Designing a minibinder for a thioesterase from Actinomycetes

Target sequence: MTHRDAFNAALAHLVPQAHRMGVRAVELEPGRIACRVPLDGNGNHIGTMYAGVLFTVAEVLGGGICLPSFDLTRYYPVVRSVRIDFTKPARTDVVAEAALDGIEAIRTEVQAHGRADFTLNATLRDTTGIVVASTEGAYQLRAR

Starting binder sequence: QEEFKTREEAKEFFAKYSGKFKNKEELEDWLQDFVAFMEQLGFPSVSVEFKVNDDGSVVIVSV

The two are predicted to dock like this:
Amino acid sequence: MTHRDAFNAALAHLVPQAHRMGVRAVELEPGRIACRVPLDGNGNHIGTMYAGVLFTVAEVLGGGICLPSFDLTRYYPVVRSVRIDFTKPARTDVVAEAALDGIEAIRTEVQAHGRADFTLNATLRDTTGIVVASTEGAYQLRAR
Amino acid sequence: QEEFKTREEAKEFFAKYSGKFKNKEELEDWLQDFVAFMEQLGFPSVSVEFKVNDDGSVVIVSV
């Protein structure tokens, strides 16, 4: 079972609201995550995706990106703060993606100090490749 | 110019009546309304920054 498949299988339990929206990871590898959310069922009467749905698909990236790289029986991620920019209407399905550098440094820091901060920046794109939103997220990995 | 002459005036007006939420679901609902409000006023983009507390509550830091 891939990390992507494991995340998707657990999503109903981990983030029920994201699961109900149809959020799923389409890529999940060490240092890289992409999640997709359908427009169907998540748009207003003029066919624009709800801002709350865009927030949700971006927000799950922070926890999901930790799965391939950190022992989540020993550590857990928390979100500290997020800045989200909504820049264009989203009129298709959306993919939110992020990358994380410095995984070894994060692992060393959390092992040494019981916590490690990291930043995760996401880009949300429609199916034509247009950026509809972006985030800058501050997260912390904590020893249990 | 207009009564909300600046983006900052419009944002501050709306944010004055909301800013702390029990959980992310309440934030999600507020965010929907805030983005719709700013778009109706003709602003081409909307930004929100928020902090999540250890108890799961959410506070708006800036808009």

All structures and binding effects described here are computed predictions, and none has been measured.

Step 1. What does Q32L, in the binder's second helix, do to the starting design? Result: The mutation is predicted to weaken binding. Q32 rests against target Y50 and hydrogen-bonds to the backbone of target A51. Leucine keeps the Y50 contact, but its side chain cannot form a hydrogen bond, which probably accounts for part of the cost. Binder E28 also loses touch with target G52, while binder S47 settles against target D85. The starting design remains the parent sequence.

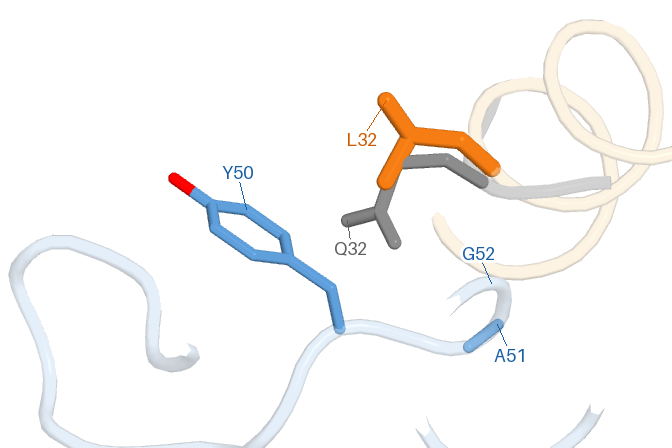
Q32L beside target Y50, A51 and G52, with the old side chain in gray, the new one in orange and target residues in blue. In every panel, a dashed line is a polar contact in that particular model; the text goes by what most predictions agree on, which may be fewer bonds.

Step 2. How does the binder respond to S47K, in its first strand? Result: The modelled interaction gets weaker. The small hydroxyl of S47 hydrogen-bonds to target D85. Lysine might seem a natural partner for that aspartate, yet it only lies against D85 and target R83, with no hydrogen bond or salt bridge. The lost bond and a positive charge placed near an arginine are both plausible reasons. S47 stays.

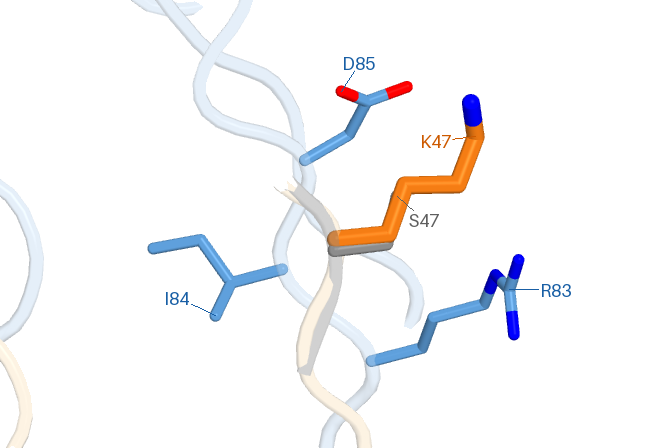
S47K with target R83, I84 and D85.

Step 3. What happens when L27K in the second helix is combined with F50Y and K51T in the first strand? Result: Predicted binding weakens sharply. In the parent sequence, L27 and F50 both lean on target F55, F50 also meets target V82, and K51 only grazes target R80 and S81. The mutant cannot be placed on the target with confidence, so its contacts are unknown. Bringing a charge and a hydroxyl to a nonpolar patch could be costly, but no single mutation can be blamed. All three are dropped.

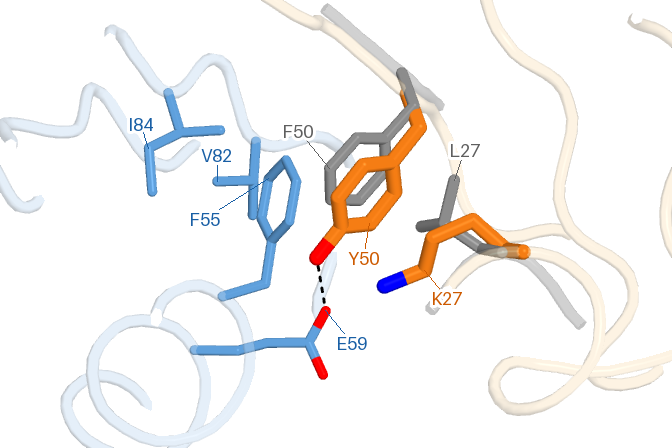
F50Y and L27K with target F55, E59, V82 and I84.

Step 4. Does L31V, in the second helix, alter the interaction? Result: Predicted binding is essentially unchanged. L31 sits against target F55, and the shorter valine touches both F55 and target F86. Binder S47 also picks up a hydrogen bond to target R83. Either aliphatic side chain appears to suit this aromatic surface, and the added contacts bring no clear advantage. The parent sequence keeps L31.

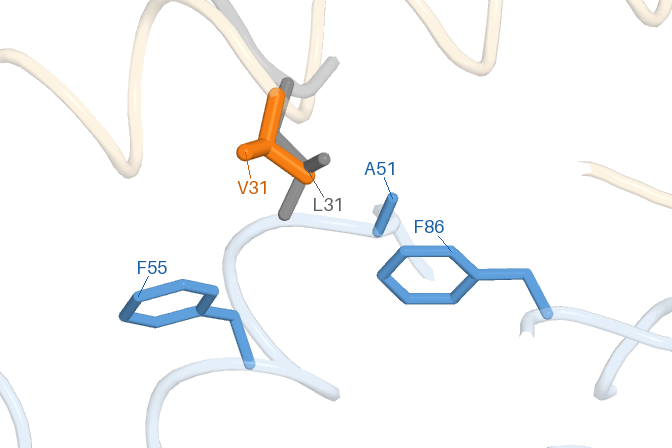
L31V with target A51, F55 and F86.

Step 5. What is the effect of E28V, also in the second helix? Result: This mutation is predicted to strengthen binding. E28 hydrogen-bonds to target Q17 and T56 and lies over target G52. Valine gives up those bonds, stays on G52 and adds contact with target F55. A likely explanation is that a compact nonpolar group suits the surface formed by glycine and phenylalanine, whereas the glutamate's bonds may not repay the cost of taking its charge out of water. E28V joins the parent sequence.

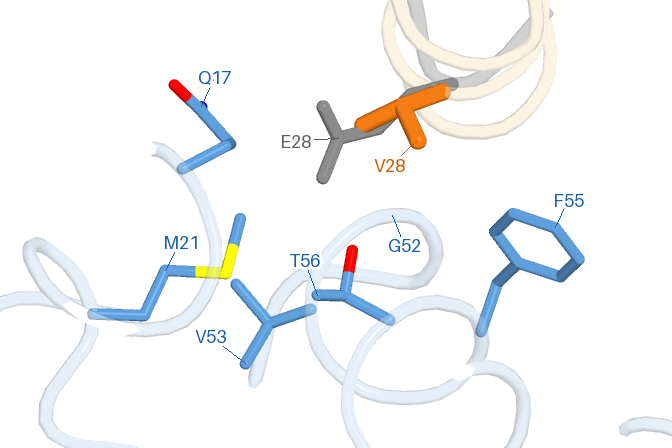
E28V with target Q17, G52, F55 and T56 among the surrounding residues.

Step 6. How does F50A, in the first strand, affect the design? Result: The modelled interaction becomes stronger. F50 presses its ring against target F55 and V82, and its backbone hydrogen-bonds to that of V82. Alanine keeps only the backbone bond, while elsewhere the model shows binder E25 against target Q17 and binder V46 against target F86. Losing side-chain contact does not in itself explain a gain, but removing the ring may let the helix and strand settle more comfortably on the target. F50A is carried forward.

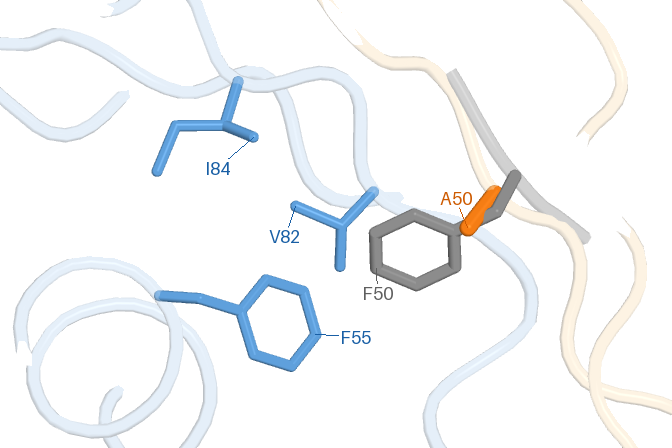
F50A with target F55, V82 and I84.

Step 7. What follows from E49P, at the neighboring strand position? Result: Binding is predicted to weaken greatly. E49 lies along target R83, whereas proline only brushes R83 and target V82. The damage probably goes beyond that contact. Proline lacks a backbone NH and restricts the chain's shape, and here it falls between binder residues 48 and 50, whose backbones pair with the target's strand. The parent sequence retains E49.

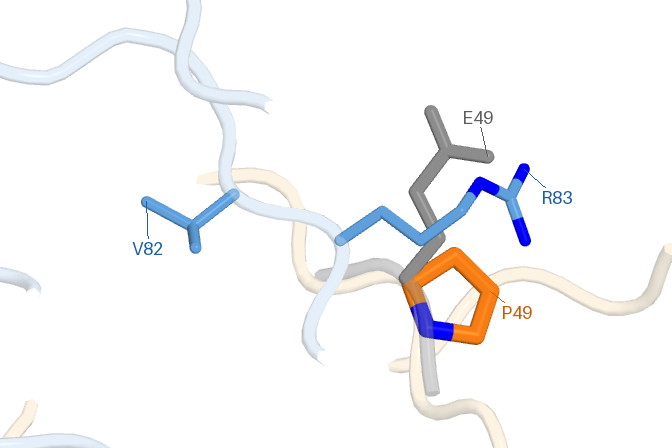
E49P with target V82 and R83.

Step 8. What does P44D do in the loop leading into the first strand? Result: The modelled interaction stays about the same. P44 makes only glancing contact with target T87, and aspartate is similarly peripheral to T87 and target F86. Binder V46 loses its side-chain contact with F86, without an evident cost. Position 44 seems too far out on the rim for its chemistry to matter much. The mutation is not kept.

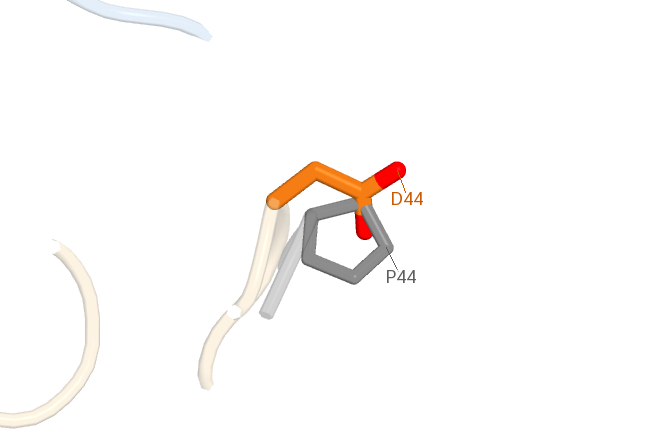
P44D, with no target residue near enough to be drawn.

Step 9. How do S47T, E49P and A50F act together in the first strand? Result: The combination is predicted to weaken binding severely. In the parent sequence, S47 hydrogen-bonds to target D85, E49 lies on target R83, and A50 pairs with the backbone of target V82. No reliable bound arrangement emerges for the mutant. E49P was very damaging alone in step 7 and could be enough to explain this, so little can be learned about threonine at 47. The parent sequence is unchanged.

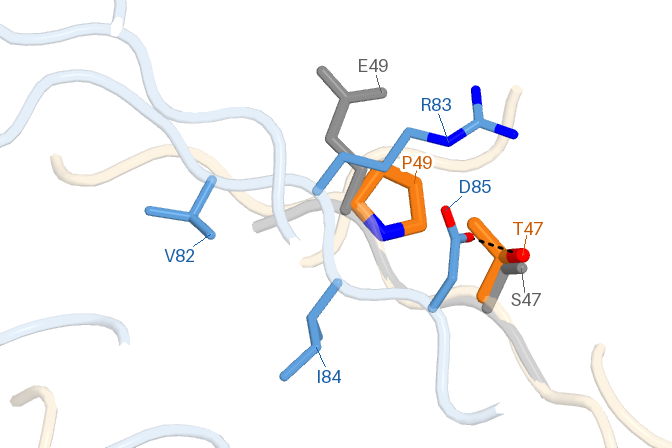
S47T and E49P with target V82, R83, I84 and D85.

Step 10. What comes of making L27F in the second helix, S45D in the loop and V46I in the first strand? Result: Predicted binding strengthens. The contact partners stay the same: F27 takes over from leucine on target F55, and D45, like serine, just skims target F86 and T87. I46 preserves both the backbone hydrogen bond and the side-chain contact that valine makes with F86. Larger nonpolar groups may cover the two target phenylalanines more fully, although the gain cannot be assigned to any one mutation. All three enter the parent sequence.

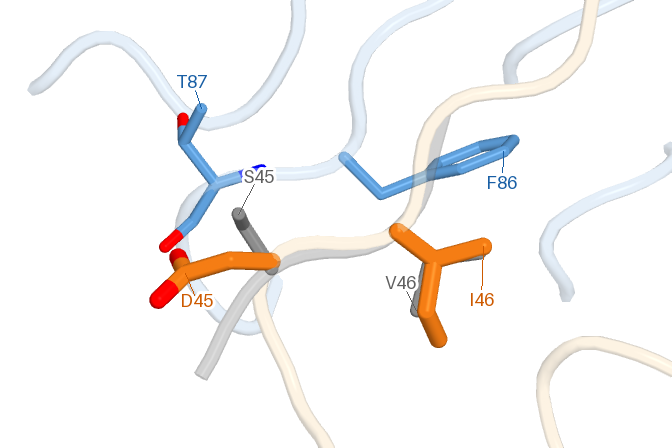
V46I and S45D with target F86 and T87.

Step 11. What is the effect of I46E, at the start of the first strand? Result: The modelled interaction gets much weaker. Glutamate maintains the backbone hydrogen bond to target F86 but loses isoleucine's side-chain contact with that residue. A carboxylate is a poor match for an aromatic face, which suggests that this position needs a nonpolar side chain as well as backbone pairing. I46 is retained.

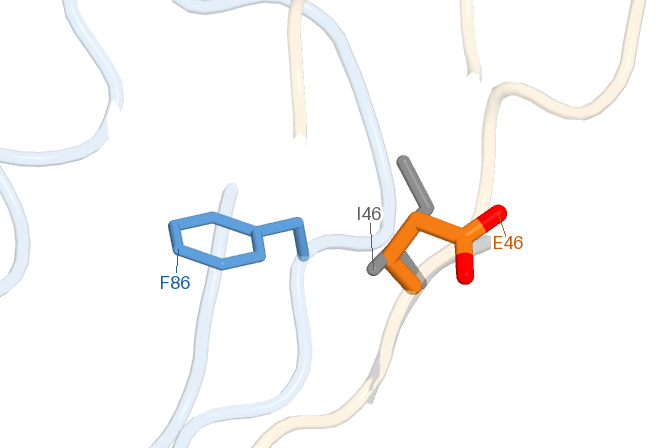
I46E with target F86.

Step 12. How does the design fare with L31Y, in the second helix? Result: A large weakening of binding is predicted. In the current parent sequence, L31 nestles among target A51, F55 and F86. With tyrosine, the model finds no convincing way to seat the binder. Since valine was tolerated in step 4, the likely problem is that this site has little room for a bulky ring or its polar hydroxyl. L31 stays.

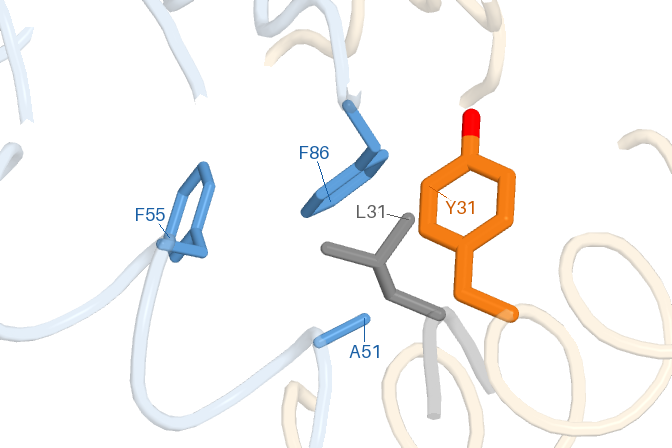
L31Y with target A51, F55 and F86.

Step 13. What happens with K24R in the second helix, I46T in the first strand and D54A in the loop after it? Result: Together they are predicted to weaken binding. K24 forms a salt bridge with target E59 and touches target V79. Arginine keeps the bridge and trades V79 for target T56, to which it hydrogen-bonds. T46 holds the backbone bond to target F86 but loses the side-chain contact, echoing step 11. A54 gives up the salt bridges that aspartate makes with target R80 and R142. The losses at 46 and 54 are plausible causes, but the three effects cannot be separated. None is adopted.

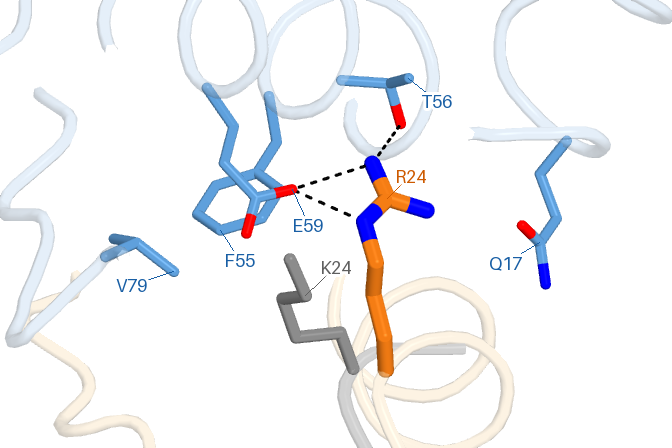
K24R with target Q17, F55, T56, E59 and V79.

Step 14. What does F27S, in the second helix, do to the interaction? Result: It gets weaker in the model. F27 rests on target F55, while the small, polar serine makes no lasting contact with the target. Binder L31 also slips away from target A51. Binder Q32 gains hydrogen bonds to the backbone of target A51 and G52, but these apparently do not make up for the lost nonpolar contact. The parent sequence keeps F27.

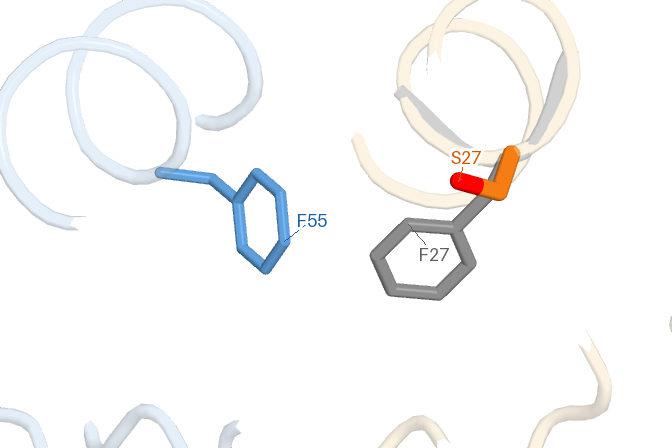
F27S with target F55.

Step 15. What does the loop mutation P44D do now that its neighbors are D45 and I46? Result: There is no appreciable change in predicted binding. Neither proline nor aspartate engages the target consistently. As in step 8, the position appears to lie outside the working interface. P44 remains.

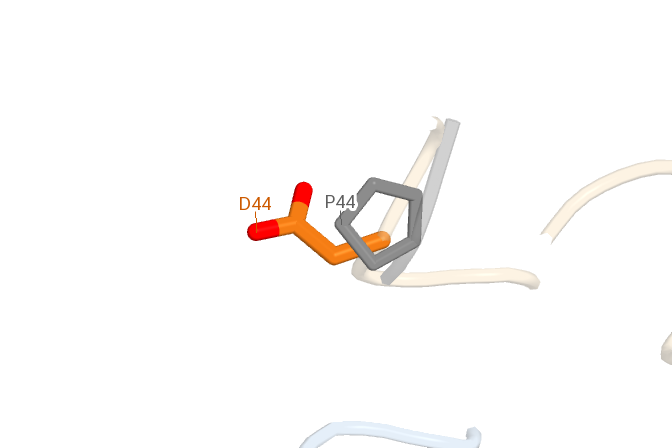
P44D, shown without target residues because none lies close enough.

Step 16. How does the binder fare when A50F in the first strand accompanies the loop mutations P44D and D54E? Result: The modelled interaction weakens. D44 stays clear of the target. E54 keeps a salt bridge to target R142 but exchanges target R80 for R115. F50 holds its backbone bond to target V82 and regains side-chain contact with V82 and target F55. Meanwhile, binder L31 loses target A51 and binder I46 loses its side-chain contact with target F86, although binder K24 and K51 gain contact with target E59 and S81, respectively. This fits the idea from step 6 that a ring at 50 disturbs the fit elsewhere, but D54E may also contribute. The mutations are discarded.

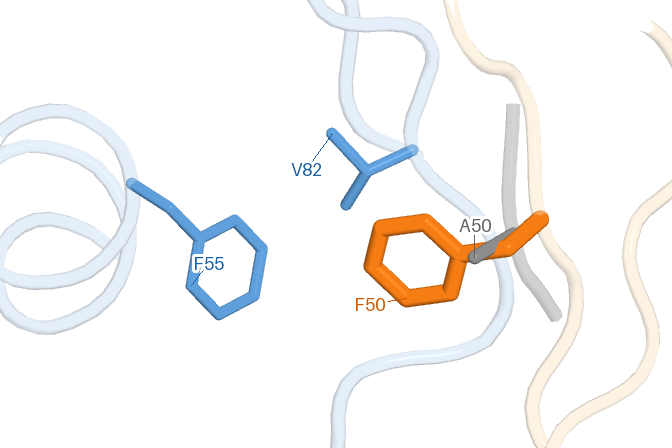
A50F with target F55 and V82.

The best design overall is the one from step 10. It carries L27F, E28V, S45D, V46I and F50A, has a confidently modelled interface, and is predicted to bind much more strongly than the starting design.

Final binder sequence: QEEFKTREEAKEFFAKYSGKFKNKEEFVDWLQDFVAFMEQLGFPDISVEAKVNDDGSVVIVSV

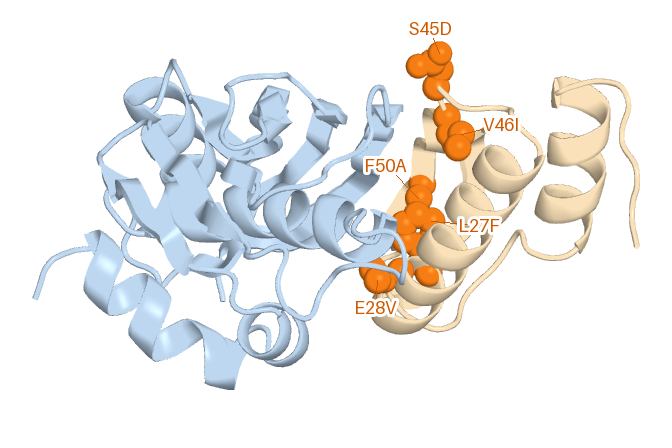
The whole final complex, with the target in pale blue, the binder in pale orange and the side chains that differ from the start as orange spheres.

What does this target want from a binder? The predictions favor a helix that covers the nonpolar surface formed by target A51, G52, F55 and F86. On the binder, that means a large hydrophobic residue such as F27, a compact one such as V28, and leucine or valine at 31, with V35 extending the patch. Glutamine is preferred to leucine at binder position 32, beside target Y50.

They also favor a strand whose backbone at binder positions 46, 48, 50 and 52 pairs with target F86, I84, V82 and R80. Along it, the binder does best with a branched nonpolar residue at 46, serine rather than lysine at 47, and alanine rather than phenylalanine at 50. At the edges, binder K24 pairs with target E59, and binder D54 with target R80 and R142, though neither is tested alone. Binder position 44 accepts either proline or aspartate.

The predictions argue against proline at binder position 49, tyrosine at 31, glutamate at 28 or 46, and serine at 27. Across these steps, they reward side chains that match the size and polarity of their site, even when that means giving up a contact.